The target is a cupredoxin domain-containing protein from an unclassified Nonomuraea, possibly a single domain of it.

Target sequence: MINVTVNEFSFVIAKRDLAAGTYTFMIDNVGSAPHAMALEGPAVGTQQSDVVDGGKQTEWTVTLQAGTYEVWCPVGNHRAQGMETTLTVK

Starting antibody Fv, with heavy chain (HC) and light chain (LC) each numbered sequentially: VH: EVKLDETGGGLVQPGRPMKLSCVASGFTRNSYGINWVRQSPEKGLEWVAQIVSADDETETYYSDSVKGRFTISRDDSKSSVYLQMNNLRAEDMGIYYCTSNYDEGDYWGQGTLVTVSA VL: DVVMTQTPLSLPVSLGDQASISCRSSQSVVDINGYSYLHWYLQKPGQSPKLLIYKASNRASGVPDRFSGSGSGTDFTLKISRVEAEDLGVYFCSQALEAPPTFGGGTKLEIK

Co-folded model of the target and the binder:
């Protein structure tokens, strides 16, 4: 289980040193706007969590192979406002 | 249950500083967000600033109208969030609320009045 | 920023009347899943705003069913089917899809 805190417009990922494997992200939205976590990388097409309203949480299970993943919020214009990051899996 | 109580408002001359406090309790997780929202007759409700706590990390965000003049901060030992307002202007006057959307709630304090008068 | 425009600014009514308040956003406040992140607040005299309707049409806990919200995209309406004295105050719409959250200018519901 990896804690991810989201707001306008960032991801705070509690553990970023990941080995290949299956992970459950606990996504906690402490902002006011809805957010979601989208992820795309090598050998993995785009995957996306449920949308999380402000003050709510969701769990999202994903299997990751080694590689560098783009992570962003697909809600509204949030990515364009800076809601994106990268995640490296070894 | 989340409770938010604002203090520190009052009369201030233009260009002078003032510090607002929000006593914030009832957060059961280490991750939460607190906002300041102000209300004036001329501009209505305006978001001012946000502080986000996520374990050992703190992030702060400001509206363009206050950026560089206001600083939001927290003191967990006092369950408090602060808004340091420097170089106050007439357009900054209004009732200041602290707010949060924690755990499916929509929480607003009672507000504290800031009057900026020459 | 997303501009929220409310009409009317003042709405005088008699008790028992129906009231209707309009809110328009400068851009869509609908997320990718079709939910409108448009909320309505009531501020009674001397109080802070209180959430009344969330996501355009959902009543907050404890809100009577005489309050209803409708609309989508950029045009939204709040209706009160039979105004009671406790309904008097200022109504604000807000959008929470994009940061910063932004608010309409308010509609004062008052007795004729």

All structures and binding effects described here were computed, not measured.

The first design, HC Y32F/LC Y37R, reduced predicted target engagement relative to the starting antibody. HC Y32 in CDR-H1 had only grazed target V30, whereas LC Y37 in CDR-L1 had rested against target P34 and D53 and hydrogen-bonded to the aspartate. Arginine can pair with an acid but lacks tyrosine's rigid ring. The variant could not be placed reliably, so that explanation remained an inference.

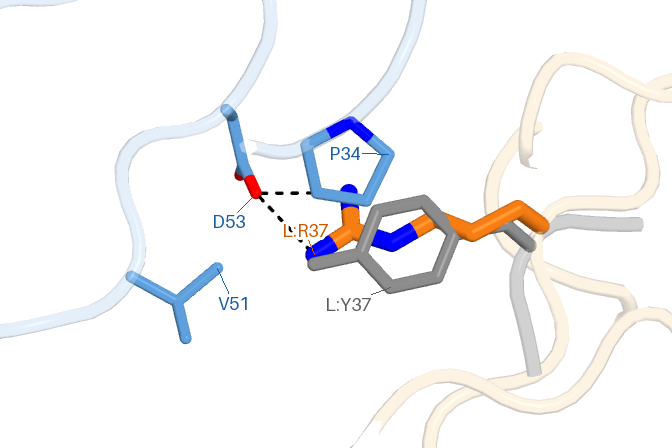
LC Y37R near target P34, V51 and D53, with the old side chain gray, the new one orange and target residues blue. Only one of the repeated predictions is pictured each time, with dashes for its possible hydrogen bonds; the text goes by what most predictions agree on, which may be fewer bonds.

The HC N101I/LC N33D/LC A99G/LC P101R variant was predicted to gain a great deal of affinity and became the best design so far. In CDR-H3, HC I101 traded hydrogen bonds with target S32 and G55 for packing against target S32 and G54. In CDR-L3, LC R101 reached target S32, where proline had made no lasting contact, and LC G99 exchanged packing at target E8 and F9 for a backbone hydrogen bond to target Q81. LC D33 settled against target V51, despite the like charge of target D53 nearby, while LC D31 and I32 engaged the target's P74 to G76 loop. Broader light-chain contact may have helped, but no mutation could be credited alone. All four were carried forward.

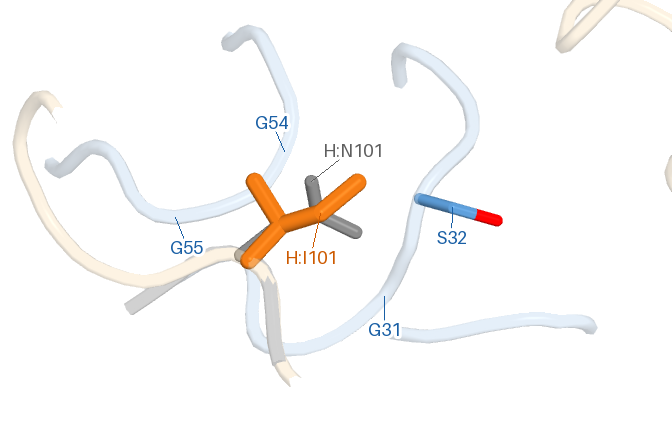
HC N101I beside target G31, S32, G54 and G55.

Predicted affinity for HC R29I/LC A96Y fell sharply. HC R29 in CDR-H1 had formed a salt bridge with target D28, hydrogen-bonded to the target G55 backbone and lain against target Q57. Isoleucine, short and uncharged, kept none of this. LC Y96 in CDR-L3 filled space against target E8, S32 and A33, but HC S31 and D103 lost their hydrogen bonds to target T5 and G55. The added packing apparently could not repay the polar losses.

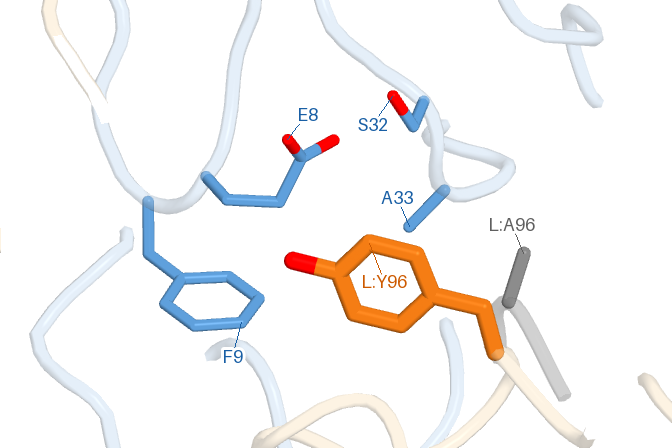
LC A96Y among target E8, F9, S32 and A33.

With HC D55S/LC D33I/LC Y37W/LC K55D, modelled engagement was greatly reduced, and no dependable complex emerged. HC D55 had been peripheral and LC D33 had touched target V51. LC Y37 and K55, the latter in CDR-L2, had held target D53 through a hydrogen bond and a salt bridge. Removing the hydroxyl and turning the lysine into an acid plausibly replaced attraction with repulsion.

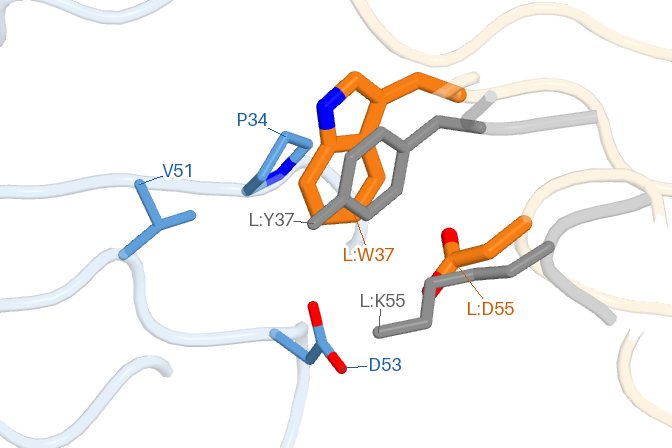
LC Y37W and LC K55D near target P34, V51 and D53.

The LC Y37L/A96V variant was expected to lose affinity. LC L37 kept contact with target P34 and added target A33, but had no hydroxyl to offer target D53. LC V96 firmed up a faint contact with target S32, while LC D31 let go of target V75 and G76. Extra nonpolar contact seemed a poor substitute for those hydrogen bonds.

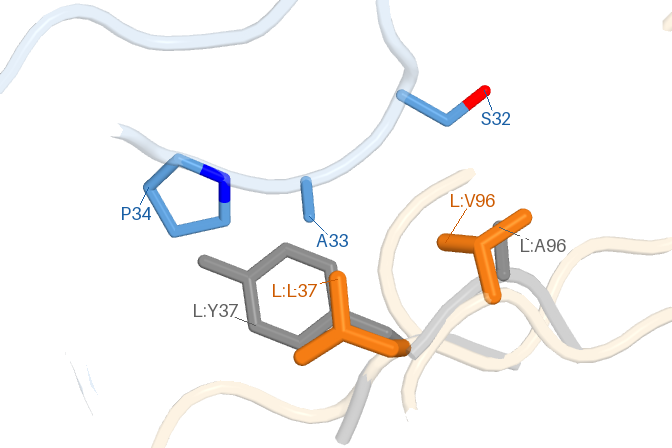
LC Y37L and LC A96V near target S32, A33 and P34, with the old binder laid onto the new pose.

Computed affinity for HC S31G/LC L97I dropped steeply. Glycine removed the CDR-H1 hydroxyl that had bonded to target T5. In CDR-L3, LC L97 had leaned on target P34 and bonded through its backbone to target H78, but isoleucine, which branches closer to the backbone, only brushed them. New hydrogen bonds from HC S53 and D55 to target T5 and N3 did not appear to compensate.

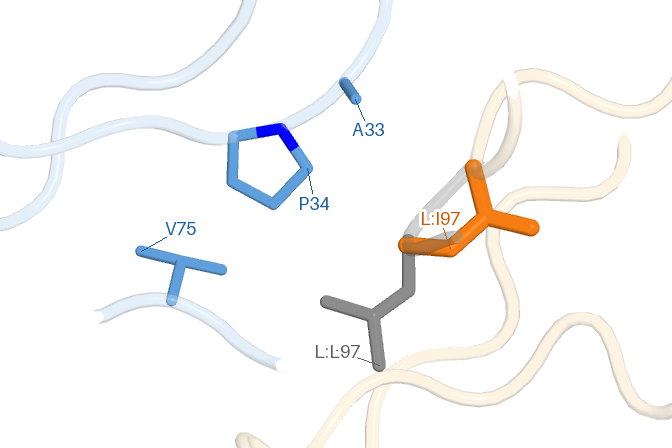
LC L97I beside target A33, P34 and V75.

HC A54K/LC Y37L weakened predicted engagement severely and left the binding mode uncertain. HC A54 in CDR-H2 had fitted against target T5 and V12, a strand surface probably ill suited to a long, charged lysine. LC Y37L again removed the hydroxyl that bonded target D53. An earlier design with that leucine had still docked, which cast suspicion on the lysine without isolating it.

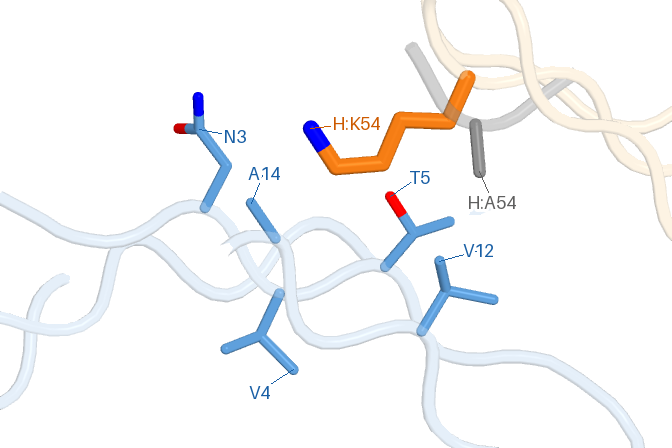
HC A54K near target N3, T5, V12 and A14.

The HC Y32V/A54M variant was predicted to bind more weakly than the best design so far. HC V32 skimmed target V30 as tyrosine had, and HC M54 met target T5 and V12 as alanine had. The contacts did not explain the decline.

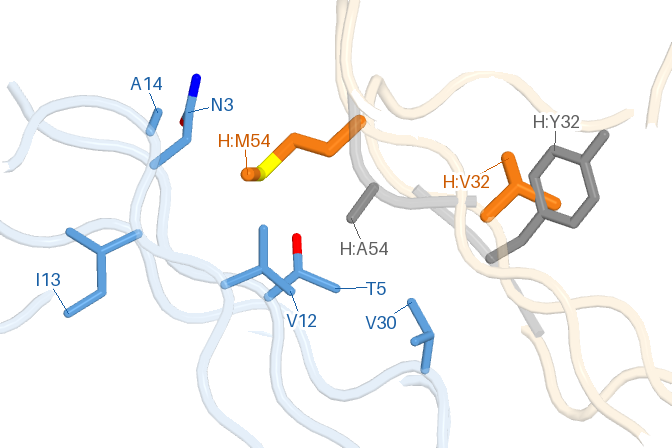
HC A54M and HC Y32V near target T5, V12 and V30.

Predicted affinity for HC Y32V/V52T went far down. HC T52 in CDR-H2 kept valine's packing against target N7 and V30 and added a hydrogen bond to target N7. However, HC Q50 lost its own bond to that asparagine while gaining one to target E8, HC S31 released target T5, and HC V32 drifted off the target. The new hydroxyl may have rearranged a polar network that was already satisfied.

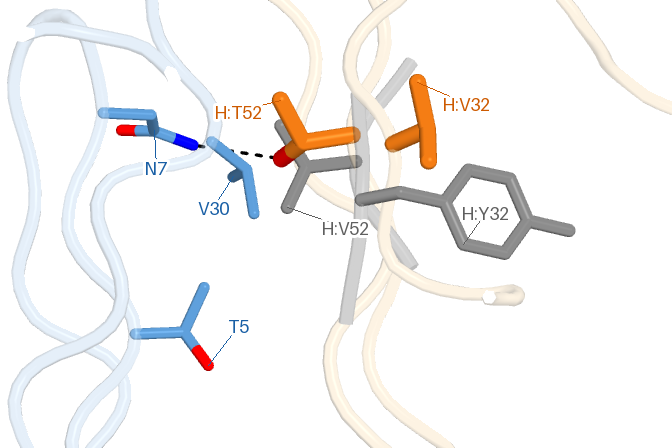
HC V52T and HC Y32V near target T5, N7 and V30.

LC D31N/E98Q improved modelled engagement, and both mutations were carried forward in the new best design so far. Each replaced an acid with its neutral amide. LC N31 stayed against target V75 but lost the hydrogen bond to the target G76 backbone. LC Q98 preserved glutamate's packing at target G76 and N77 and its bond to the latter's backbone. LC Y37 regained packing with target D53, and the LC G99 backbone bonded to target N77. Burying less charge against this uncharged stretch could account for the gain, though the mutations were not tested separately.

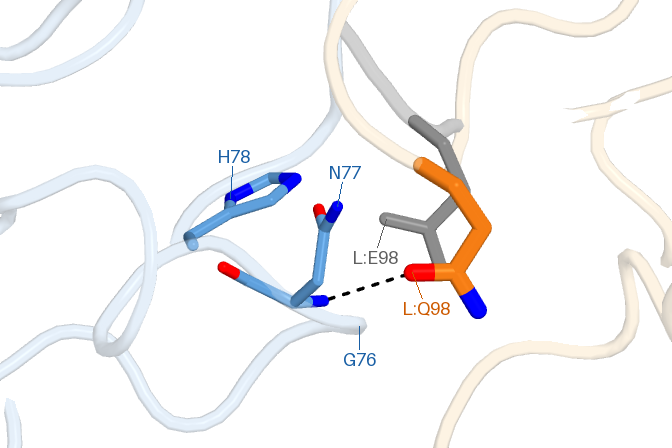
LC E98Q beside target G76, N77 and H78.

The HC A54G/LC G99A variant was expected to lose much of its affinity. Without its methyl group, HC position 54 no longer held target T5 and V12. LC A99 kept the backbone bond to target N77 and added contact with target F9 and Q81, but HC S31 lost target T5 and LC R101 lost target S32. The vacated heavy-chain patch was a plausible cause.

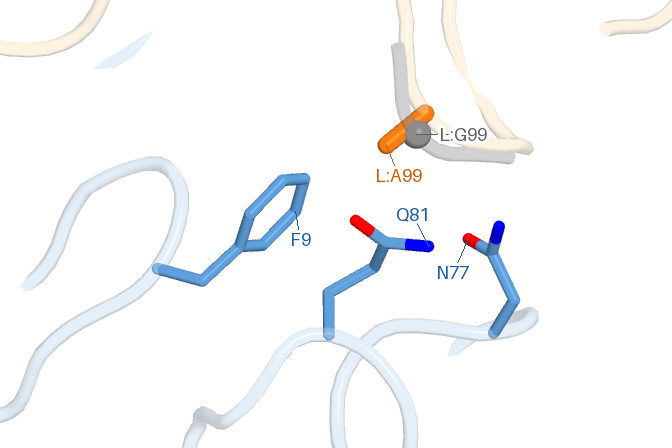
LC G99A beside target F9, N77 and Q81.

Predicted affinity for HC V52I/HC E59Y/HC I101A/LC G99V stayed about the same, and the mutations were not kept. HC I52 matched valine's contacts, and HC Y59 in CDR-H2 covered target V12 as HC E57 left it. HC A101 retained target G54 but lost target S32, as did LC R101. LC V99 nestled among target E8, F9, H78 and Q81 with its backbone bond intact. Gains and losses may have cancelled, and glycine was evidently not essential at LC 99.

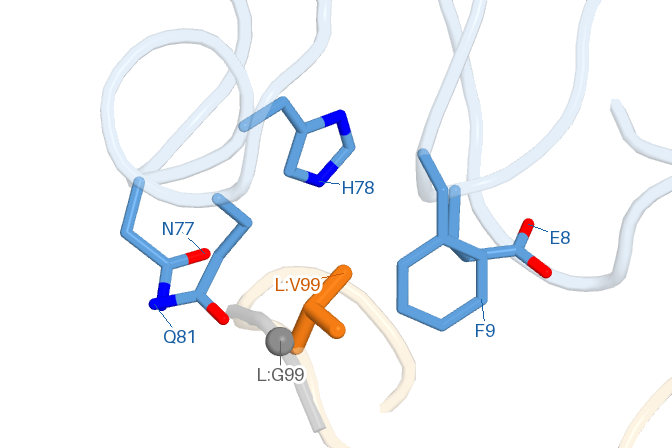
LC G99V among target E8, F9, N77, H78 and Q81.

For HC R29Q/G33I/V52I/E59W, computed engagement was reduced. HC I33 reached target G31 and S32, HC I52 still met target N7 and V30, and HC W59 lay against target N7 and V12 while bonding to target S10. Neutral HC Q29, however, kept none of arginine's contacts, and the hydrogen bonds from HC S31 and Q50 to target T5 and N7 disappeared. Again, added bulk seemed unable to replace polar anchors.

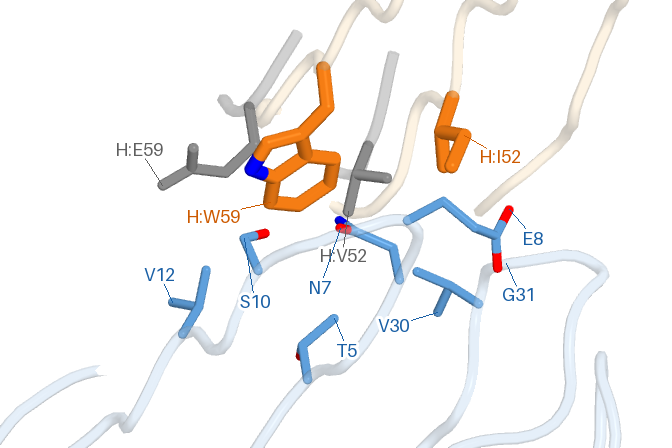
HC V52I and HC E59W near target N7, S10, V12 and V30.

The HC V52I/LC I32T variant was predicted to roughly match the best design so far, which stayed in place. HC I52 again reproduced valine's packing. The smaller, more polar LC T32 gave up target V51 and P74, and LC N31 left target V75. Those losses may have been offset as LC D33 moved away from target D53 and HC D55 bonded to target N3.

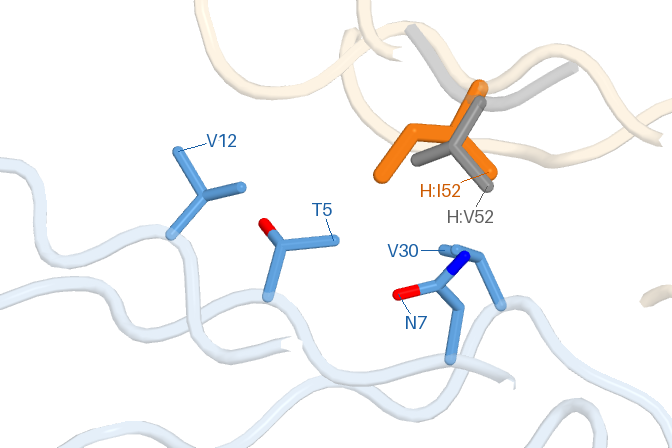
HC V52I near target T5, N7, V12 and V30.

Modelled affinity for LC N31D/Y37W declined greatly. LC W37 still covered target P34 and D53 but made no hydrogen bond to the aspartate, suggesting that an aromatic ring alone was insufficient. The restored acid at LC 31 left target V75, and LC I32 slipped off target P74. An earlier best design had accommodated that acid, which pointed toward the tryptophan or the combination.

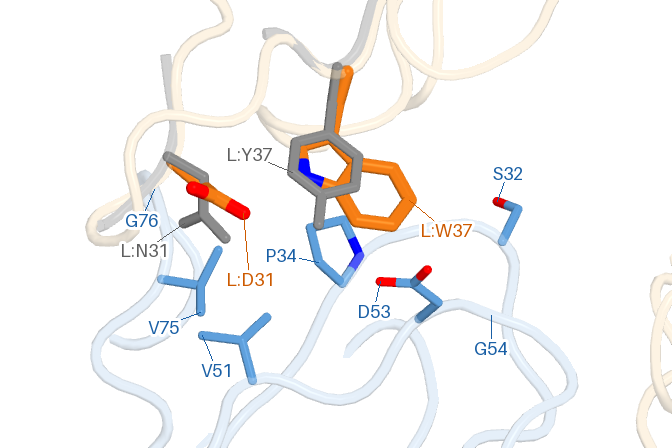
LC Y37W and LC N31D near target P34, V51, D53 and V75.

HC R29G/HC Y102F/LC Y37V/LC K55R cut predicted engagement heavily, with no trustworthy docking arrangement. HC Y102 in CDR-H3 had been marginal, but glycine and valine removed the side chains that bonded target D28 and D53. LC K55R preserved the positive charge, and its own effect could not be judged amid those losses.

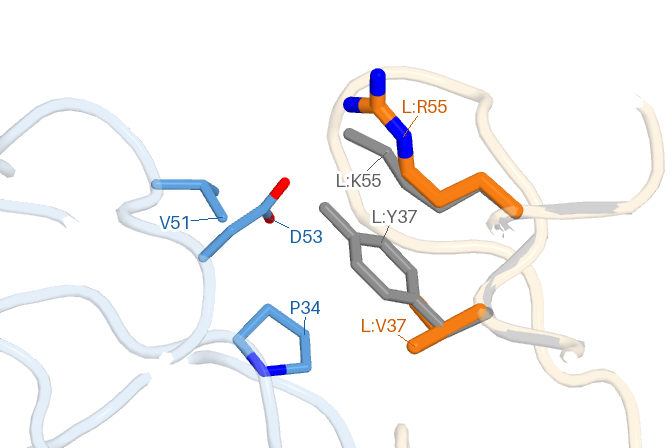
LC Y37V and LC K55R near target P34, V51 and D53, with the variant laid onto the earlier design's pose.

The LC I32R/R101Y variant was expected to bind far more weakly, and its position on the target was unresolved. LC I32 had sat against nonpolar target V51 and P74, an unpromising place for a charge. LC R101 had touched target S32, where a rigid ring might fit less easily than a flexible chain. Either mutation could have been responsible.

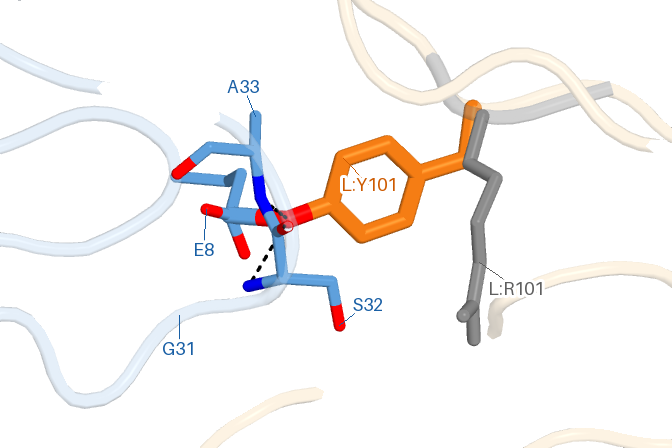
LC R101Y near target E8, G31, S32 and A33.

The best design overall combined HC N101I with LC D31N/N33D/E98Q/A99G/P101R. It had a confidently modelled interface and was predicted to bind far better than the starting antibody.

Final sequence: VH: EVKLDETGGGLVQPGRPMKLSCVASGFTRNSYGINWVRQSPEKGLEWVAQIVSADDETETYYSDSVKGRFTISRDDSKSSVYLQMNNLRAEDMGIYYCTSIYDEGDYWGQGTLVTVSA VL: DVVMTQTPLSLPVSLGDQASISCRSSQSVVNIDGYSYLHWYLQKPGQSPKLLIYKASNRASGVPDRFSGSGSGTDFTLKISRVEAEDLGVYFCSQALQGPRTFGGGTKLEIK

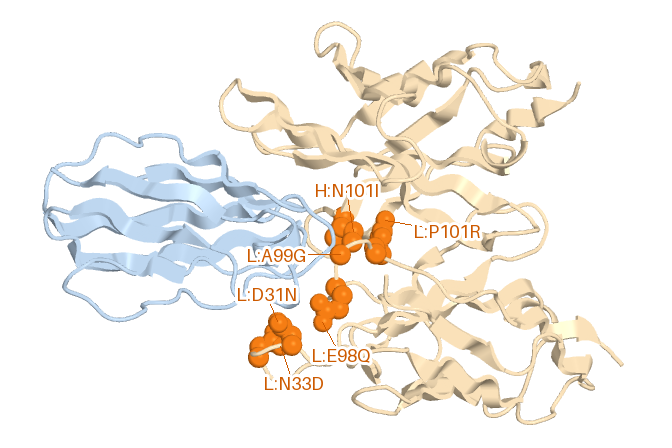
The whole final complex, with the target pale blue, the binder pale orange and side chains that differ from the start as orange spheres.

The predictions favored keeping the polar anchors: arginine at HC 29 for target D28, tyrosine at LC 37 with lysine at LC 55 for target D53, and serine at HC 31 for target T5. Every design that replaced one of these fared worse, although always alongside other mutations. Along the target's T5 to V12 surface, they favored alanine at HC 54, valine or isoleucine at HC 52, and glutamine at HC 50 bonding to target N7.

Around target S32 and the P74 to H78 loop, the favored combination was isoleucine at HC 101, arginine at LC 101, neutral amides at LC 31 and 98, leucine at LC 97, and a backbone bond from LC 99, with isoleucine at LC 32 covering target V51 and P74. The models argued against an acid at LC 55, a positive charge at HC 54 or LC 32, and extra bulk gained at the expense of an existing hydrogen bond or salt bridge.